User: How does this 76-residue minibinder sit on its target, a bacterial DUF5615 domain-containing protein?

Target: MIFLLDENFPRSASGFLEEQGHEVYDIRSLGLRGAADTKIVSEALELGAVILTTDRDFFHTLHHNFPDHAGVIVIAVRQPSREAILSRLRWFLTNIPPSQLPGRAFQLRDRTWLSHPPLG

Starting binder: QEEDERRLAFYAEYVRAYLRGDYSYIGPEEGISAEDVFAEMFEDNLDEDILNNPELREKFPEYFELYERLRAERNQ

Folding the sequences together gives this model.
């Protein structure tokens, strides 16, 4: 899969994902630090990339505006240490089929996830 | 206020689904606790301004009714 890391997402996710055979882009490395959320979405659409973020606005607001996106994963754990975020991402990639991601956003808490649209 | 209303409308759909027993929006289907539901639906979505807004409470009665019920259960 192709991933785009938001500027607040742990940079160490790149190494983890690349070791799993994924292609990874990072807003910070693309010279887009501080870019508007619509620009981040535009880059993800152009790349065919799944957005990785800790910003809950991507779950309840932004993904509605671009129906053909490759997926959005929001990690919103209560204690957002680097280790907690990466552990939750690992869980997601192990337990949720990649076929669920196109056009869908997930918000992951410590033990739960929300999906929009609903799984079905 | 419009942003608050949009966010609450979004989560009110989840609350209505949850109250119907429809777990297609939230996982895991088995083992989800009242505390997990509280965290997903209400934590970080509400502040005193929203809680004290009668217009929002009128527009989303199921949302606030579930909030008050689960809050009371957590405090027993």
């Amino acid at each position: 899969m192709i991933f785009l890391l938001d500027e607040n997402f742990p940079r160490s996710a790149s190494g983890f994902l690349e070791e799993q055979g994924h292609e990874v882009y990072d807003i910070r490395s693309l010279g887009l630090r501080g870019a508007a959320d619509t620009k981040i979405v535009s880059e993800a659409l152009e790349l065919g990339a799944v957005i990785l973020t800790t910003d809950r606005d991507f779950f309840h607001t932004l993904h509605h505006n671009f129906p053909d996106h490759a997926g959005v994963i929001v990690i919103a754990v209560r204690q957002p240490s680097r280790e907690a975020i990466l552990s939750r991402l690992r869980w997601f990639l192990t337990n949720i089929p990649p076929s669920q991601l196109p056009g869908r956003a997930f918000q992951l808490r410590d033990r739960t996830w929300l999906s929009h649209p609903p799984l079905g | 206020q419009e942003e608050d209303e949009r966010r609450l409308a979004f989560y009110a759909e989840y609350v209505r689904a949850y109250l119907r027993g429809d777990y297609s929006y939230i996982g895991p289907e088995e083992g989800i606790s009242a505390e997990d539901v509280f965290a997903e639906m209400f934590e970080d979505n509400l502040d005193e301004d929203i809680l004290n807004n009668p217009e929002l409470r009128e527009k989303f009665p199921e949302y606030f009714e579930l909030y008050e019920r689960l809050r009371a259960e957590r405090n027993q």

Advisor: The binder's first helix lays R7, F10, Y11 and Y14 across target F59, H60, L114 and H116. Binder residues 24 to 27 form backbone hydrogen bonds with target W113, S115 and L119, while the second helix brings acidic side chains to target R109 and R111. All structures and binding effects here come from computational prediction, not measurement. Each variant is compared with the working design, the best one so far.

User: Does Y11L make this a weaker binder?

Advisor: Yes, it is predicted to be weaker. Binder Y11 rests on target H60 and hydrogen bonds to target R56 and Q107. Leucine has neither ring nor hydroxyl, a plausible cause, although the variant cannot be placed reliably.

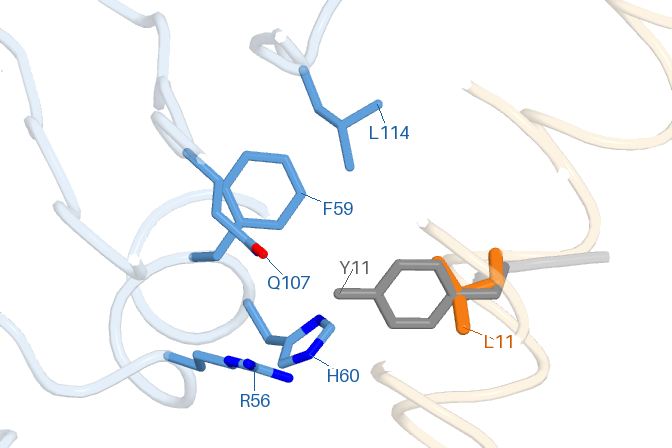
Y11L, with the old side chain gray, the new one orange, and target residues including R56, H60 and Q107 blue. Only one of the repeated predictions is pictured each time, with dashes for its possible hydrogen bonds; the discussion ignores those that don't recur across predictions.

User: If Y25F/A39I/E40F were made, would it lose grip?

Advisor: Yes, its grip is expected to loosen. Binder Y25 and A39 hydrogen bond through their backbones, whereas E40 bonds to target T112 and lies against target R109. Phenylalanine may suit that polar spot poorly, but the binding geometry is uncertain and no mutation is isolated.

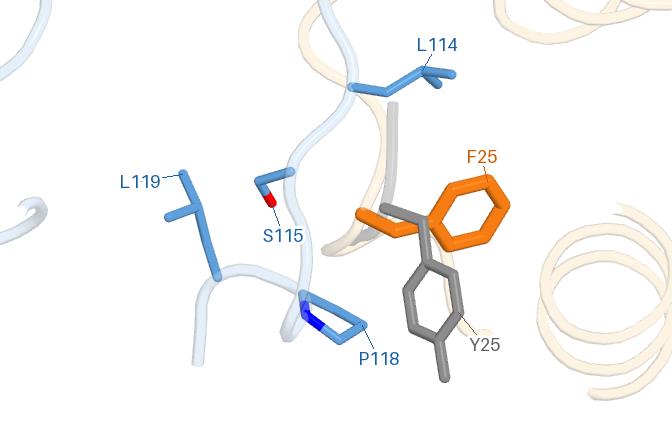
Y25F beside target S115, P118 and L119.

User: I'm considering ordering Y11W/E35D/D44W. Does it bind better or worse?

Advisor: Worse; predicted binding drops, and no dependable arrangement emerges. Binder E35 only grazes target R78, so likelier causes are losing the Y11 hydroxyl and the salt bridge from binder D44 to target R109.

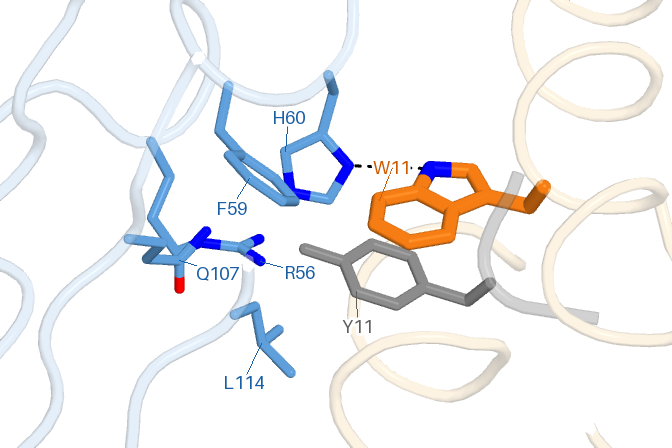
Y11W among target R56, F59, H60 and Q107.

User: Is S24L/G27W/D36E expected to increase affinity?

Advisor: No, a decrease is expected. Binder S24 and G27 pair with the target backbone, and binder D36 forms a salt bridge with target R111. Replacing glycine might disturb the pairing, but the new contacts are too uncertain to tell.

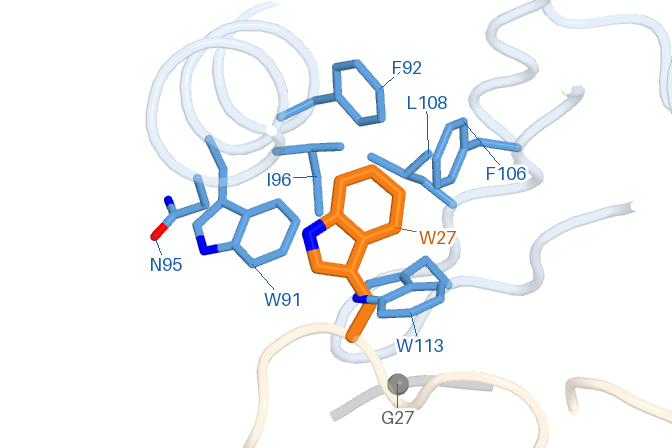
G27W laid onto the earlier design's pose, near target W91, F106 and W113.

User: Is G27F/P28K/E40S a stronger binder?

Advisor: No, it is predicted to bind about as well. Binder F27 leans on target W113 and L119, binder S40 hydrogen bonds to target R109, and binder K28 makes little contact. However, binder S24 and Y25 lose their backbone bonds and I26 leaves target L114, so gains and losses may cancel.

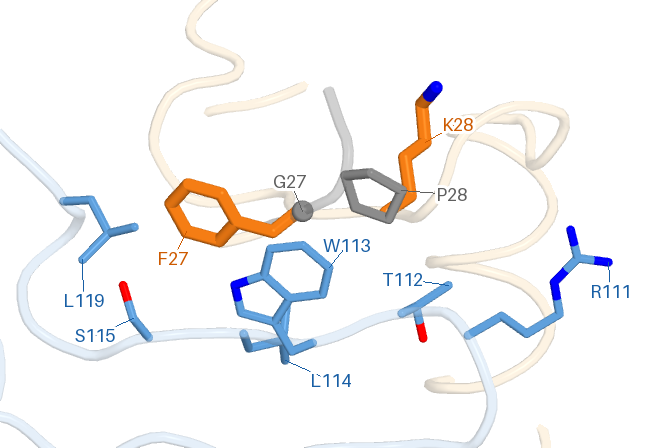
G27F/P28K alongside target T112, W113 and L119.

User: Does R7M/E30P/A34V lose affinity?

Advisor: No, computed affinity is about the same, so the starting design stays. Binder M7 merely brushes target H60, where arginine rested. The backbone of binder P30 gains a hydrogen bond to target R111, and binder position 34 still has no lasting contact.

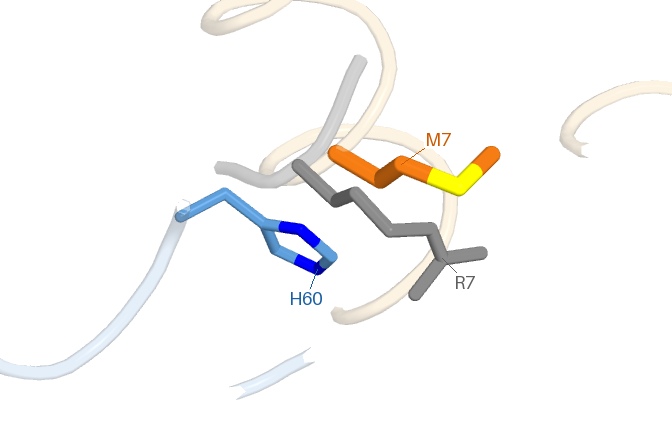
R7M next to target H60.

User: Does F10R/Y14L/D36K weaken binding?

Advisor: Yes, modelled binding is weaker, with no trustworthy placement. The mutations remove two binder rings from target F59 and H116 and put a positive charge where an acid paired with target R111. Any of these could hurt.

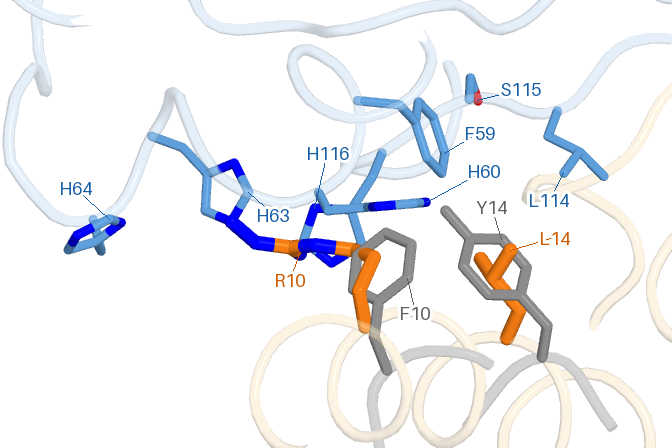
F10R/Y14L facing target F59, H60, L114 and H116.

User: Would P28A loosen the binder's grip?

Advisor: No, its predicted grip tightens greatly, and this becomes the working design. Both proline and alanine only skim target R111, T112 and W113, so contacts don't explain the gain. Perhaps removing proline's rigid ring lets the binder strand pair more comfortably.

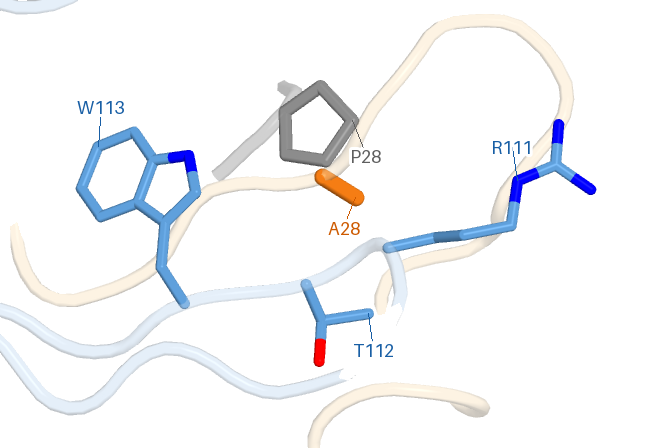
P28A beside target R111, T112 and W113.

User: Would R7H bind better or worse than that working design?

Advisor: Worse; computed binding drops. Binder position 7 lies against target H60 either way, so the contacts leave the cause open. A short, rigid ring may fit less well than a long, flexible chain.

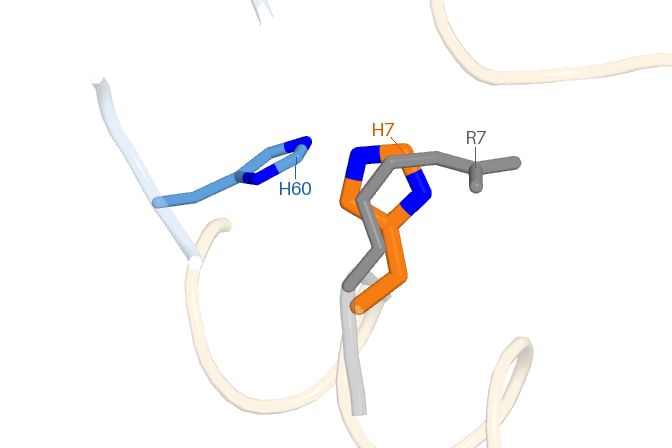
R7H next to target H60.

User: Should I expect G27S to increase affinity?

Advisor: No, a decrease is expected. Serine keeps the backbone bond to target W113 and adds contact there, but binder S24, Y25 and I26 lose interactions with target L119, S115 and L114. The same losses accompany G27F, suggesting that a side chain here displaces the neighbouring stretch.

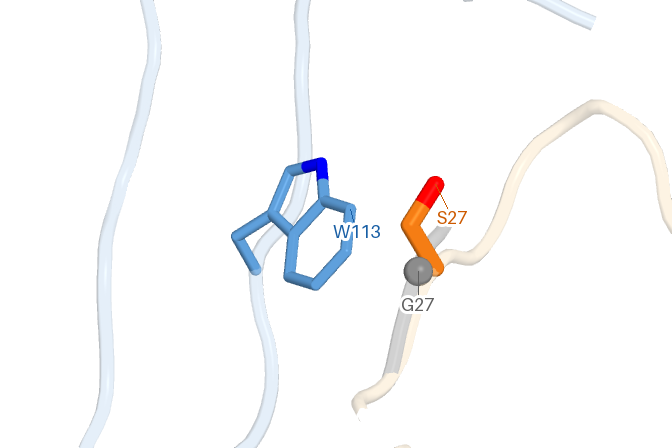
G27S beside target W113.

User: Is Y14F a stronger binder?

Advisor: Yes, it is predicted to be stronger, and Y14F joins the working design. The ring loses its hydrogen bond to the backbone of target S115 but nestles against target F59, L114, S115 and H116. Burying a hydroxyl means stripping away its water, and that bond may not have repaid the cost.

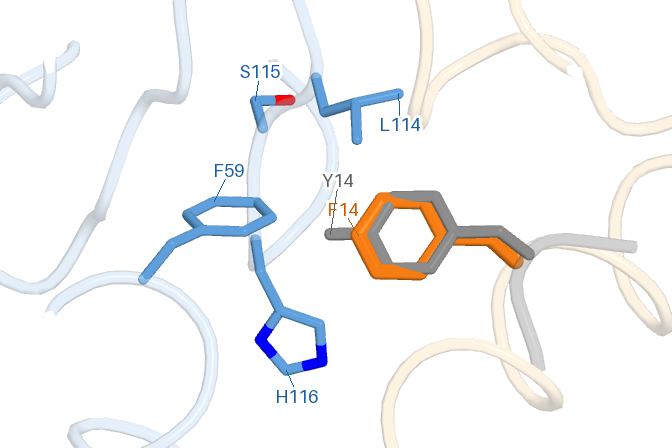
Y14F among target F59, L114, S115 and H116.

User: Does F14L/S24L/E29D lose affinity?

Advisor: Yes, much of its predicted affinity is lost. Binder L14 no longer touches target S115, and the shorter binder D29 lacks the salt bridge that E29 makes with target R88. Binder L24 adds contacts with target P118 and L119, yet the combination still suffers; the individual effects can't be separated.

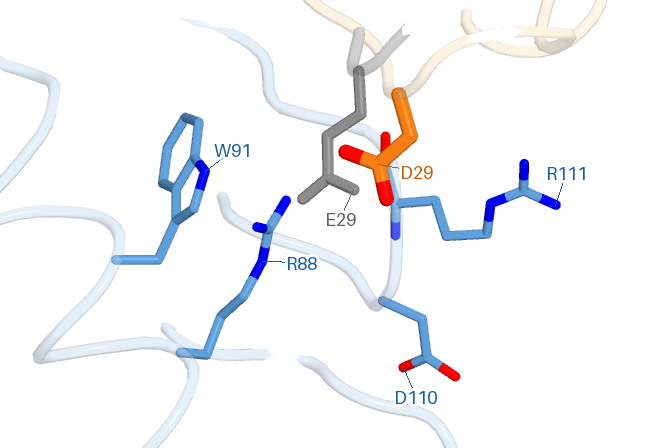
E29D near target R88, W91 and R111.

User: Does E13Q/F14L/E29W make it a weaker binder?

Advisor: Yes, far weaker in the prediction. Binder W29 spreads over target R88, W91 and W113 but gives up the salt bridge. Binder Q13 loses the hydrogen bond to target H116, and binder L14 hardly reaches target L114. The new packing apparently cannot offset these losses.

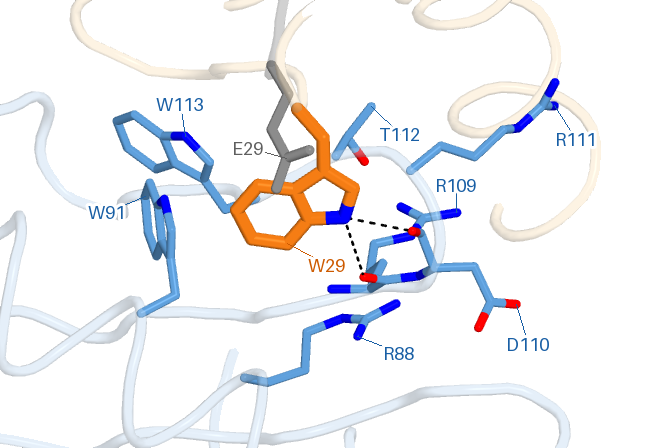
E29W among target R88, W91, R111 and W113.

User: If E13A/F14H/I32N were made, would its grip slacken?

Advisor: Yes, its modelled grip loosens sharply. Binder A13 cannot bond to target H116, while binder N32 stays against target R111. Binder H14 restores the hydrogen bond to target S115, but a polar ring may be unwelcome beside target F59 and L114. That fits the Y14F result, though it isn't isolated here.

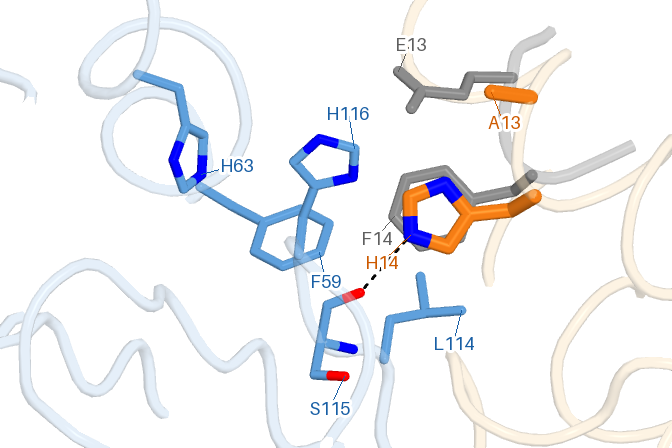
E13A/F14H near target F59, L114, S115 and H116.

User: Before I order E3Y/R7M/I32K, does it bind better or worse?

Advisor: Better; predicted binding improves, and all three mutations carry forward. Binder Y3 hydrogen bonds to target D57 and H60, where glutamate made scant contact. Binder M7 stays on target H60, and binder K32 adds contact with target T112 despite sitting near the like-charged target R111. The tyrosine is an appealing explanation, but the gain belongs to the set.

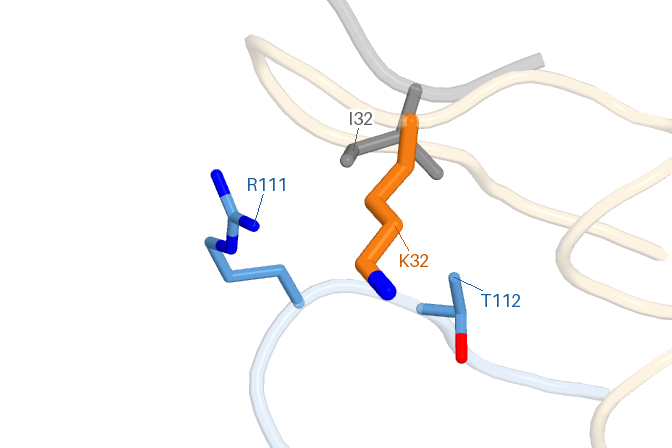
I32K beside target R111 and T112.

User: Is M7R/Y11F/I26V expected to raise affinity?

Advisor: No, a large decrease is expected. Binder F11 keeps touching target F59 but loses target H60 and the hydrogen bond to target Q107. Binder R7 and V26 retain their positions' partners, while binder S24 loses its backbone bond to target L119. The missing hydroxyl is a likely contributor, though unproven.

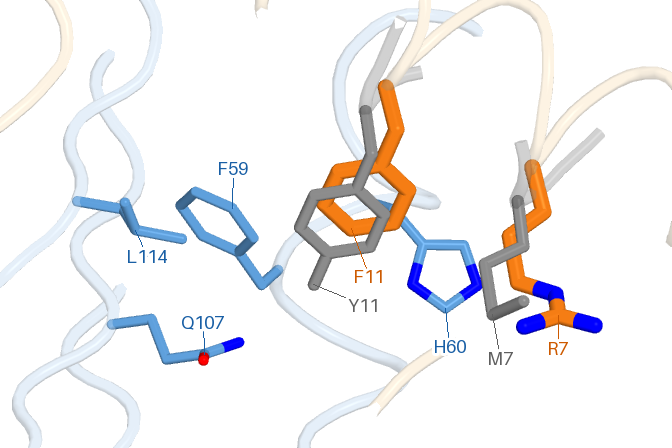
M7R/Y11F near target F59, H60 and Q107.

User: Is A12S/Y25M/N52Q a stronger binder?

Advisor: Yes, it is computed to be stronger and becomes the working design. Binder M25 keeps tyrosine's backbone bond to target S115 and its packing against target H116 and P118. Binder positions 12 and 52 make no persistent contact. Elsewhere, binder N45 gains a hydrogen bond to target R56 and binder V37 leaves target L114. These shifts don't clearly explain the gain.

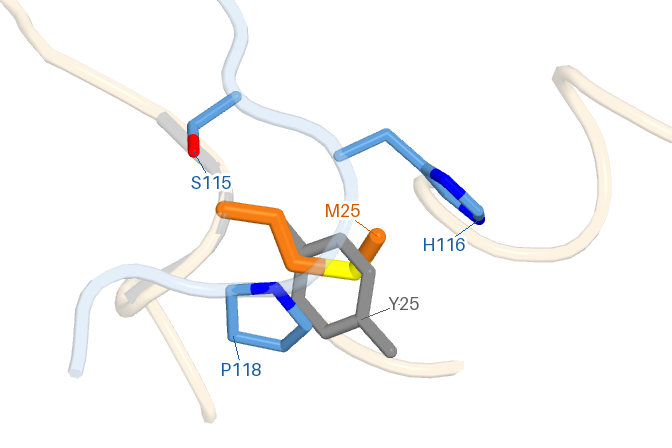
Y25M beside target S115, H116 and P118.

User: Does Y11D lose affinity?

Advisor: Yes, the predicted loss is large. Binder Y11 fits against target F59, H60 and L114 and hydrogen bonds to target H60 and Q107, whereas aspartate only grazes that histidine. It probably leaves a gap and puts a charge beside nonpolar side chains.

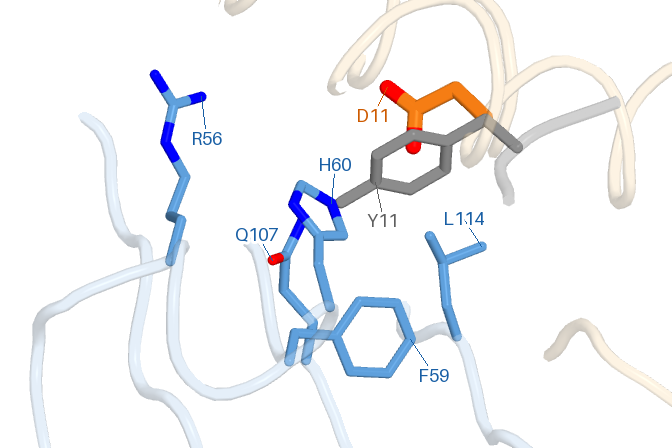
Y11D among target F59, H60, Q107 and L114.

User: Which design is best overall, and what does this target want?

Advisor: The best carries E3Y/R7M/A12S/Y14F/Y25M/P28A/I32K/N52Q. It is predicted to bind far better than the start, with a confidently modelled interface.

Final binder: QEYDERMLAFYSEFVRAYLRGDYSMIGAEEGKSAEDVFAEMFEDNLDEDILQNPELREKFPEYFELYERLRAERNQ

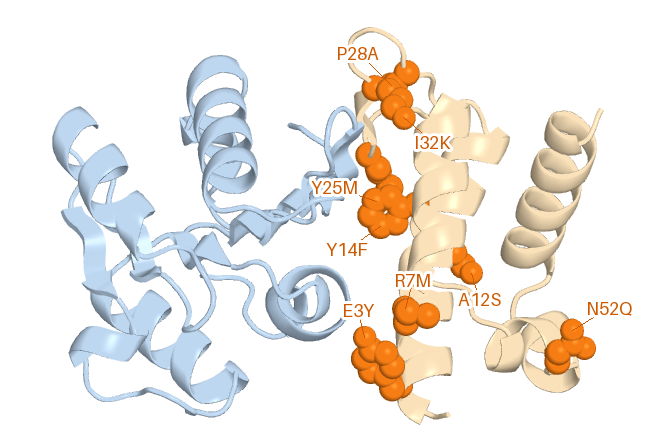
The final complex, with the target pale blue, the binder pale orange and side chains that differ from the start as orange spheres.

The predictions favor aromatic binder residues at 10, 11 and 14, covering target F59, H60, L114 and H116. Position 11 prefers tyrosine, whose hydroxyl reaches target Q107; every variant replacing it fares worse. Position 14 prefers phenylalanine, so an available hydrogen bond is not always worth making. Beside target H60, binder position 7 accepts methionine or arginine, with histidine disfavored, and binder Y3 extends the interface as part of a favorable set.

They also favor intact backbone pairing with target W113, S115 and L119, using glycine at binder 27 and alanine instead of proline at 28, the largest gain from a single mutation. Around this core, the best design keeps binder E29 paired with target R88, binder E40 and D44 with target R109, and binder E13 with target H116, though these are only ever changed in combinations. The predictions argue against shrinking or charging the central aromatics, and against trading established polar contacts for extra bulk.